# Interface changes in a nanobody against a bacterial HEPN domain-containing protein

Target, a bacterial HEPN domain-containing protein: MNAIKDDLTKGWLIKAKRDLLSARQLAQGPAPLLDTAAYHCQQAGEKAIKGFLVFHDIRFEKTHDLDVLISQAAEIETGFLACRQAGRILTPLAVAFRYPGDYIEPELEEYQEAFSAAQEIYDFVTDLLPERLNA

Starting nanobody (VHH), numbered sequentially along the chain: EVQLLESGGGEVQPGGSLRLSCAASGFTFSSASMSWYRQAPGKQREWVSTIGSGGRTHYAESVKGRFTISRDNAKNTLYLQMSSLRAEDTAVYYCAANLFSKETGETRRYWGQGTLVTVKP

Co-folded model of the target and the binder:
């Protein structure tokens, strides 16, 4: 049993889940923080894929570019090619709202698209890994 | 011993329908993630669809809206309902399971022998 790998994998999936929960909380209420919520959507997708890569003993670049991570994951499971559109939606959100004045805050529909993309990636990863690793 | 046995392949006209079945044994089916893959002549095996142990489904873009994956945990059987079939769907279709061994700590992918689907021009 590789308990260290299981703990690392689960750790990434737990953090991804917390990013999804954070995004939902930030997007609720009368004064939602949609830019911050969208950032957490990108983080959730990134961390979910990293969890998959750790489980399969694949080293990954320190990157927020989901196309890079998805391409690595697709070498193990070609079903990740179906996640490329989700990755394109999410990747810009890592830095999109970093500087004041240069970016338009996302509309609700843009956030909802980001959340759906992150949820898609998270659900796919968790359905591919052993149930004992689910957050 | 893990066994996966596909059936239901055959010849069909374009626009037609087929239902593939995969009878599974030798593991706890209800806890497993199950998938369909296909391999056309001269091409690499490609992912088609996955159904998680909780029933959540995932599809390749090329088959969304035309194929439906399902499972019957009481019968230990995985299904793929294919409709609106096209010539490019011609392939050997494989049932697959990713299983975790507590004894070895390894995850292994198990494959069936495949069933041929031919969509005639």
């Amino acid at each position: 049993m590789n308990a260290i790998k299981d703990d690392l994998t689960k750790g990434w999936l737990i953090k991804a889940k917390r990013d999804l929960l954070s995004a939902r909380q930030l997007a609720q209420g009368p004064a939602p923080l949609l830019d911050t919520a969208a950032y957490h959507c990108q983080q959730a997708g990134e961390k979910a894929i990293k969890g998959f890569l750790v489980f399969h003993d694949i080293r990954f670049e320190k990157t927020h570019d989901l196309d890079v991570l998805i391409s690595q994951a697709a070498e193990i499971e070609t079903g990740f090619l179906a996640c490329r559109q989700a990755g394109r939606i999410l990747t810009p959100l890592a830095v999109a709202f970093r500087y004041p004045g240069d970016y338009i805050e996302p509309e609700l529909e843009e956030y909802q698209e980001a959340f759906s993309a992150a949820q898609e990636i998270y659900d796919f990863v968790t359905d591919l890994l052993p149930e004992r690793l689910n957050a | 011993e893990v066994q996966l046995l596909e059936s239901g392949g055959g010849e069909v006209q374009p626009g037609g329908s087929l239902r593939l079945s995969c009878a599974a044994s030798g593991f706890t089916f209800s806890s497993a993630s199950m998938s369909w893959y296909r391999q056309a002549p001269g091409k690499q095996r490609e992912w088609v669809s996955t159904i998680g142990s909780g029933g959540r489904t995932h599809y390749a873009e090329s088959v969304k809206g035309r194929f439906t994956i399902s499972r019957d945990n009481a019968k230990n059987t995985l299904y793929l309902q294919m409709s609106s079939l096209r010539a490019e769907d011609t392939a050997v279709y494989y049932c697959a399971a990713n299983l975790f061994s507590k004894e070895t700590g390894e995850t292994r992918r198990y494959w069936g022998q495949g069933t041929l689907v031919t969509v005639k021009p």

All structures and effects described here were predicted, and none was measured.

## 1. R56S

The change R56S, in CDR2, greatly reduced predicted binding relative to the starting design, which remained the reference. Binder R56 had lain against target D123 and D127 and formed salt bridges with both. The variant could not be placed reliably on the target, probably because a short, neutral serine cannot replace arginine's reach and charge.

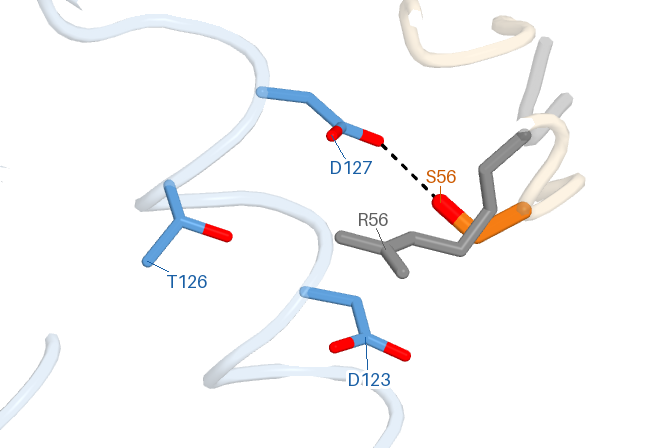
R56S, with the old side chain in gray, the new one in orange, and target D123, T126 and D127 in blue. These views use one predicted model apiece and draw its polar contacts as dashes; the description keeps to bonds found in a majority of the models.

## 2. H58Y and G105S

Combining H58Y in CDR2 with G105S in CDR3 gave a poorer predicted binder. Binder H58 had contacted target D123, F124 and D127, with a hydrogen bond to D127, while G105 only grazed target M1. The larger tyrosine may have fitted poorly, but no dependable complex emerged and the two effects could not be separated. The reference was kept.

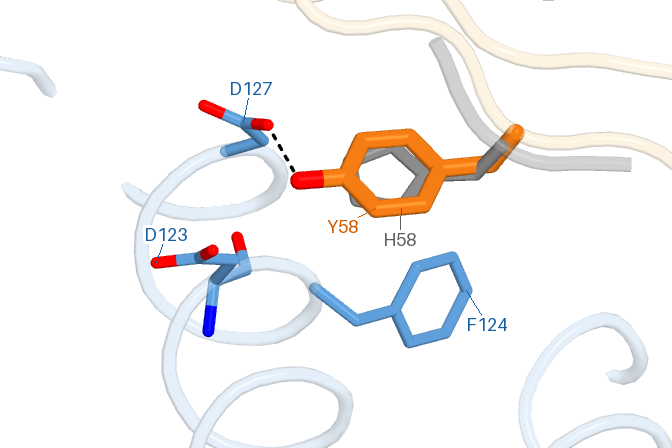
H58Y beside target D123, F124 and D127.

## 3. S31P and S53K

Predicted binding was weaker with S31P in CDR1 and S53K in CDR2, and neither was retained. Both serines had been near target E131, which S53 hydrogen-bonded and S31 only brushed. Lysine can pair with glutamate, but the variant's placement was too uncertain to show such a contact. Either change could have caused the decline.

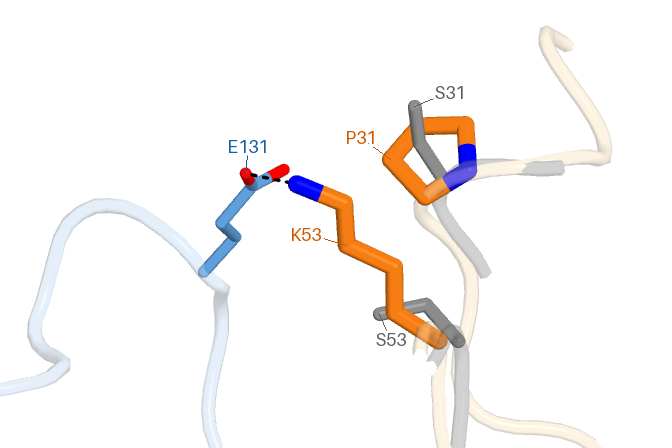
S31P and S53K with target E131.

## 4. E103T and G105S

The CDR3 changes E103T and G105S greatly improved predicted binding, and this variant became the reference. Where glycine had scarcely reached the target, S105 hydrogen-bonded to target D6 and rested against F55. Binder F100 also exchanged its contact with target R132 for contacts with F55 and L129.

Position 103 made no consistent contact as either residue. The new contacts suggested a contribution from S105, but removing a negative charge near an acidic surface may also have helped, and neither change was tested alone.

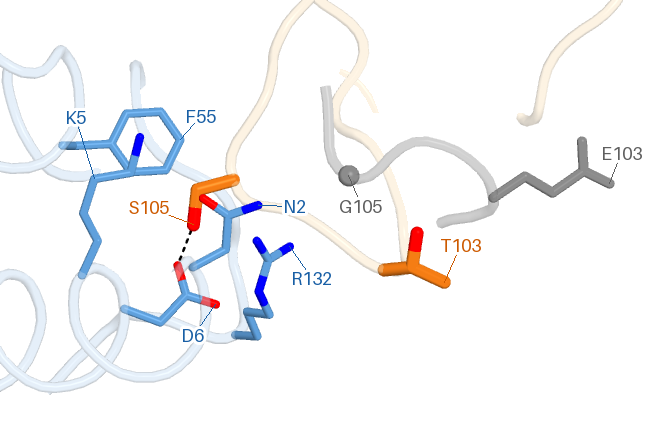
E103T and G105S with target N2, K5, D6, F55 and R132, the old binder superimposed on the new pose.

## 5. S105D

S105D was computed to be unfavorable and was not kept. The aspartate touched target N2 and K5, giving up serine's hydrogen bond to D6 and its contact with F55. Repulsion between the new carboxylate and target D6 was a plausible cause.

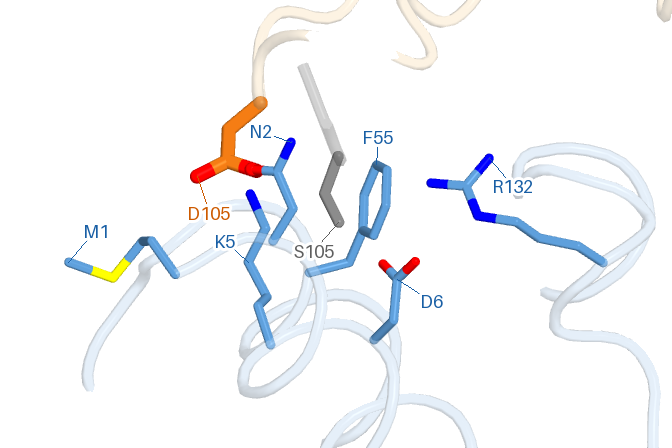
S105D among target M1, N2, K5, D6, F55 and R132.

## 6. S33H

In CDR1, S33H was predicted to impair binding severely, so the reference stood. Binder S33 had made a hydrogen bond to the backbone of target D127. Histidine bonded to the backbones of both D127 and L129 and pressed against D127 and L128. These added contacts did not explain the loss, although the ring may have been too bulky to sit comfortably so near the target backbone.

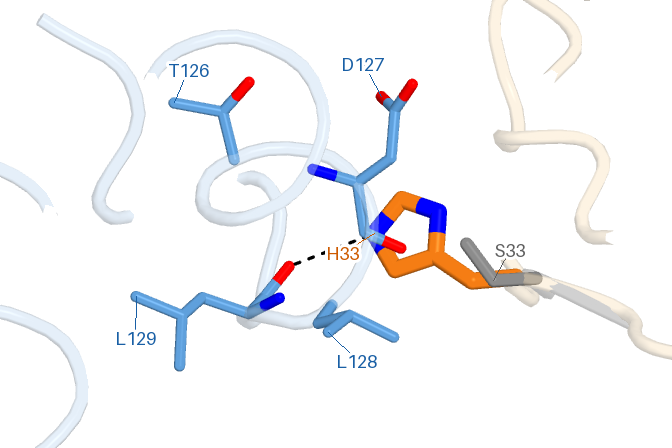
S33H next to target T126, D127, L128 and L129.

## 7. S105K

The S105K variant was a much poorer predicted binder and was set aside. Lysine lost the contacts with target D6 and F55 and engaged only N2, through packing and a backbone hydrogen bond. Binder F100 also left target F55, L129 and P130 for R132. Since both charges had fared poorly at position 105, fit seemed to matter more than charge complementarity with D6.

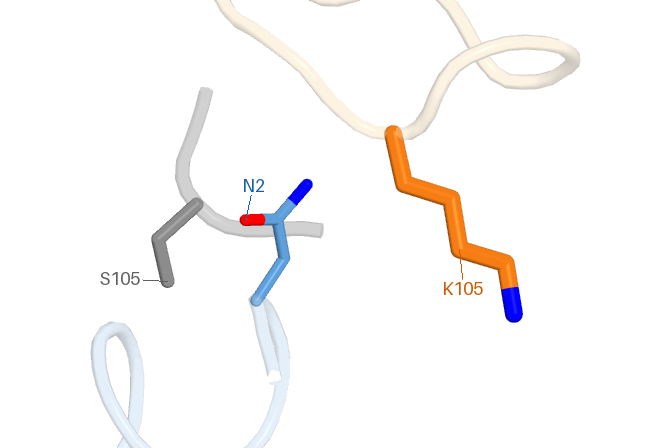
S105K with target N2, the old binder superimposed on the new pose.

## 8. N98L

Predicted binding was stronger with the CDR3 change N98L, which was carried into the reference. Asparagine had made no stable contact, whereas leucine packed against target L128, and binder F100 gained a contact with the same residue. Replacing a polar amide with a hydrocarbon side chain probably extended a small hydrophobic cluster around L128.

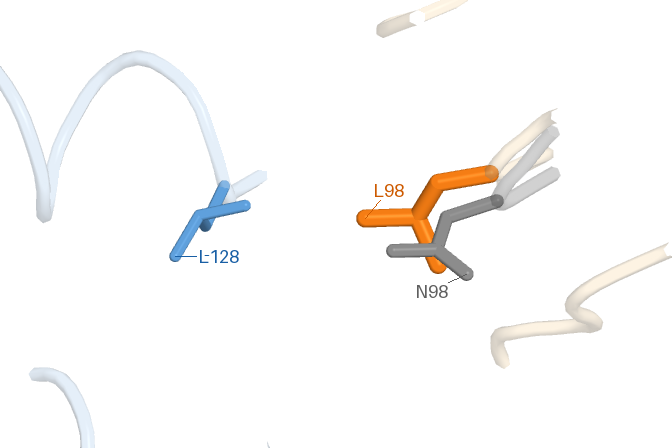
N98L with target L128.

## 9. F100I

F100I, in CDR3, sharply reduced predicted binding and was discarded. The phenylalanine had covered target L128, L129 and P130. Isoleucine kept P130 and touched F55 but lost both leucines, and the hydrogen bond from binder S105 to target D6 disappeared. Hydrophobicity alone appeared insufficient without the length and broad face of the ring.

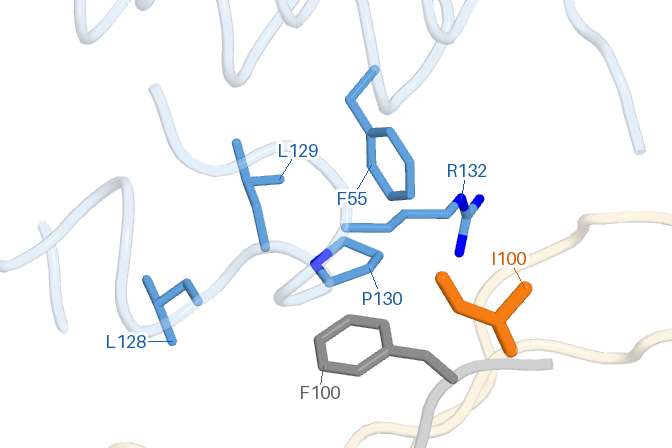
F100I with target F55, L128, L129, P130 and R132.

## 10. H58Y and S105I

Together, H58Y and S105I were computed to be highly unfavorable, leaving the reference in place. Binder H58 had hydrogen-bonded to target D127, and binder S105 to target D6, each with additional packing. No trustworthy model of the new complex was obtained, so the fate of these contacts was unknown. Both variants containing H58Y had now ranked lower, but each also carried a second change.

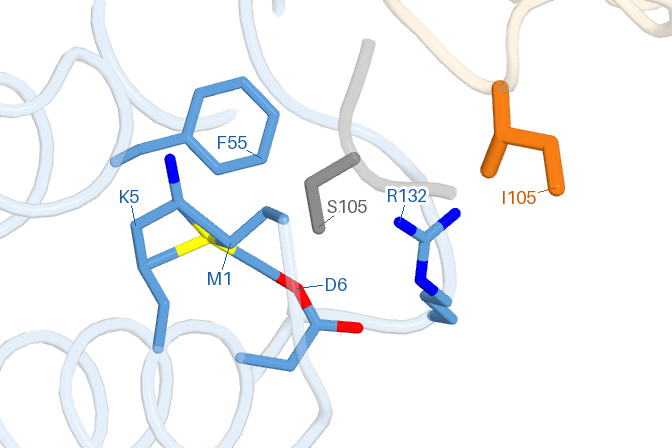
S105I with target M1, K5, D6, F55 and R132, the variant superimposed on the earlier design's pose.

## 11. F100V

With F100V, predicted binding was far weaker, and phenylalanine was retained. Like isoleucine, valine contacted target F55 and P130 but neither L128 nor L129. Binder S105 also lost both its bond to target D6 and its contact with F55. The similar behavior of the two β-branched residues suggested that the ring both covered the leucines and helped position the rest of CDR3.

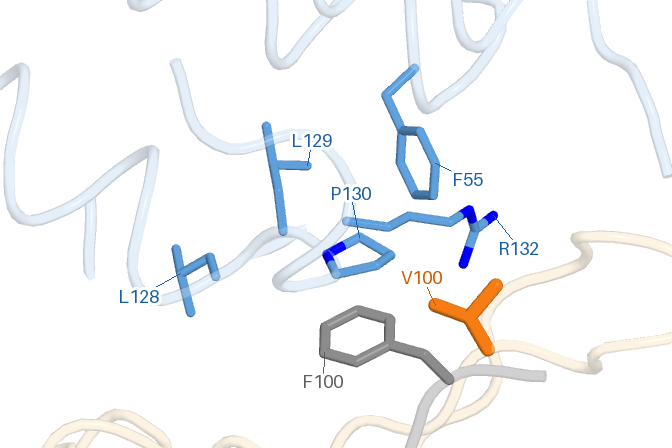
F100V with target F55, L128, L129, P130 and R132.

## 12. S33P

S33P was predicted to improve binding and joined the reference. Proline gave up serine's hydrogen bond to the backbone of target D127 and only skimmed that residue. The bond between binder S105 and target D6 was lost as well, so the contacts did not account for the gain. A compact proline may have stiffened CDR1 while avoiding the bulk of histidine. Neither hydrogen bond appeared essential.

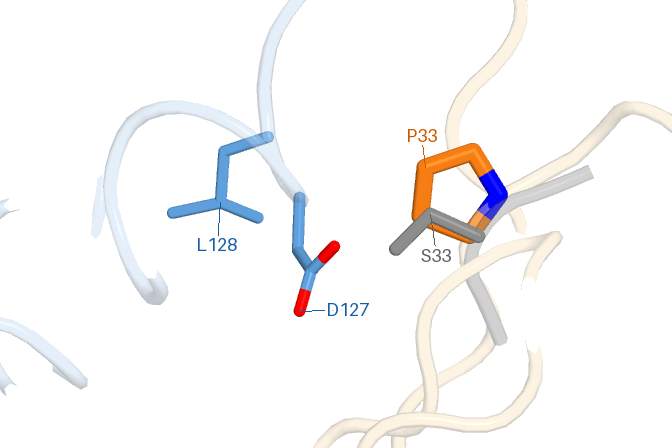
S33P beside target D127 and L128.

## 13. L98Y

L98Y produced a poorer predicted binder, and leucine stayed. Tyrosine preserved the contact with target L128 and added a hydrogen bond to E77, while target F55 gained a contact with binder F100 and lost one with T107. The larger, more polar side chain may have disturbed CDR3 packing by more than its hydrogen bond repaid.

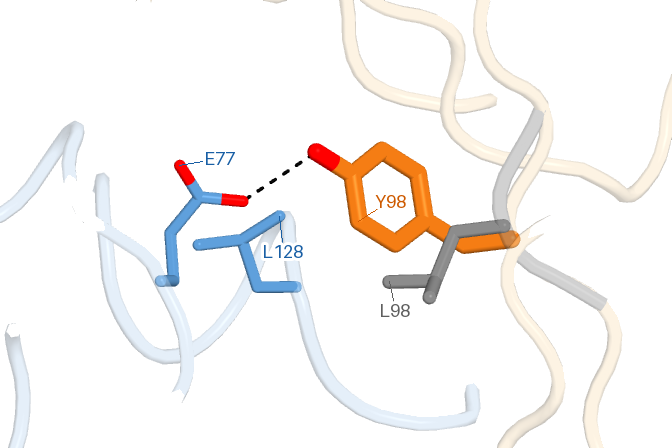
L98Y with target E77 and L128.

## 14. G52T

Predicted binding was greatly reduced by G52T in CDR2, and the change was dropped. The glycine had made only glancing contact with target D127, and the variant had no well-defined position on the target. Threonine may have crowded D127 or disfavored a backbone conformation open to glycine.

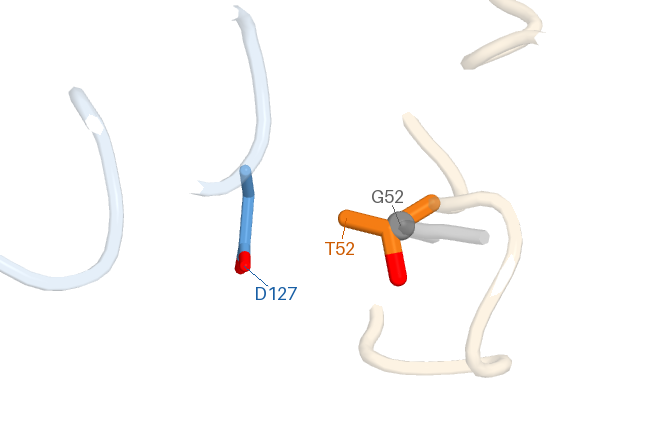
G52T near target D127.

## 15. S101E

The CDR3 change S101E left predicted binding essentially unchanged and was not adopted. Binder S101 had made a backbone hydrogen bond to target R132. Glutamate formed no persistent contact, despite its complementary charge, while binder S105 regained its hydrogen bond to target D6. The two effects may have offset each other, or both may have been minor.

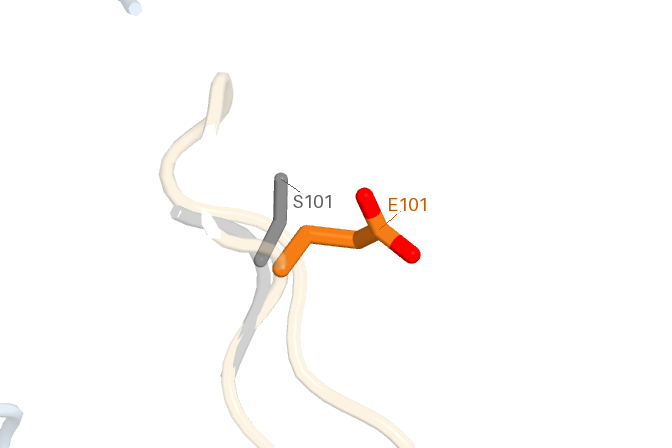
The S101E change in the binder.

## Final design and interface preferences

The best design was variant 12, which carried S33P, N98L, E103T and G105S. It was a far better predicted binder than the start, and its interface was modelled with confidence.

Final sequence: EVQLLESGGGEVQPGGSLRLSCAASGFTFSSAPMSWYRQAPGKQREWVSTIGSGGRTHYAESVKGRFTISRDNAKNTLYLQMSSLRAEDTAVYYCAALLFSKTTSETRRYWGQGTLVTVKP

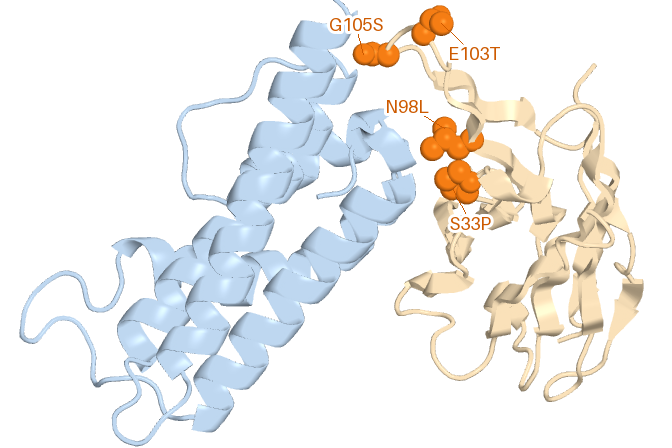
The final complex, with the target in pale blue, the binder in pale orange and the side chains that differ from the start as orange spheres.

The predictions favored a binder that matched both an acidic patch and an adjacent hydrophobic stretch. Target D123 and D127 were served by a long, positive arginine at binder position 56, with H58 alongside. Target L128, L129 and P130 were best covered by an aromatic ring at binder position 100, supported by leucine at 98. Around these, binder Y37 and R109 bonded to target E77, S53 bonded to target E131, and W47 lay against target G79, A82 and F124, although none of these contributions was isolated.

Compact residues were preferred at binder positions 33 (proline), 52 (glycine) and 105 (serine, introduced together with T103). The predictions argued against serine at 56, β-branched residues at 100, charged residues at 105, and the bulk of histidine at 33, threonine at 52 or tyrosine at 98. The case against tyrosine at 58 was less certain. Overall, they appeared to favor side chains that fitted the available space over those that simply added hydrogen bonds.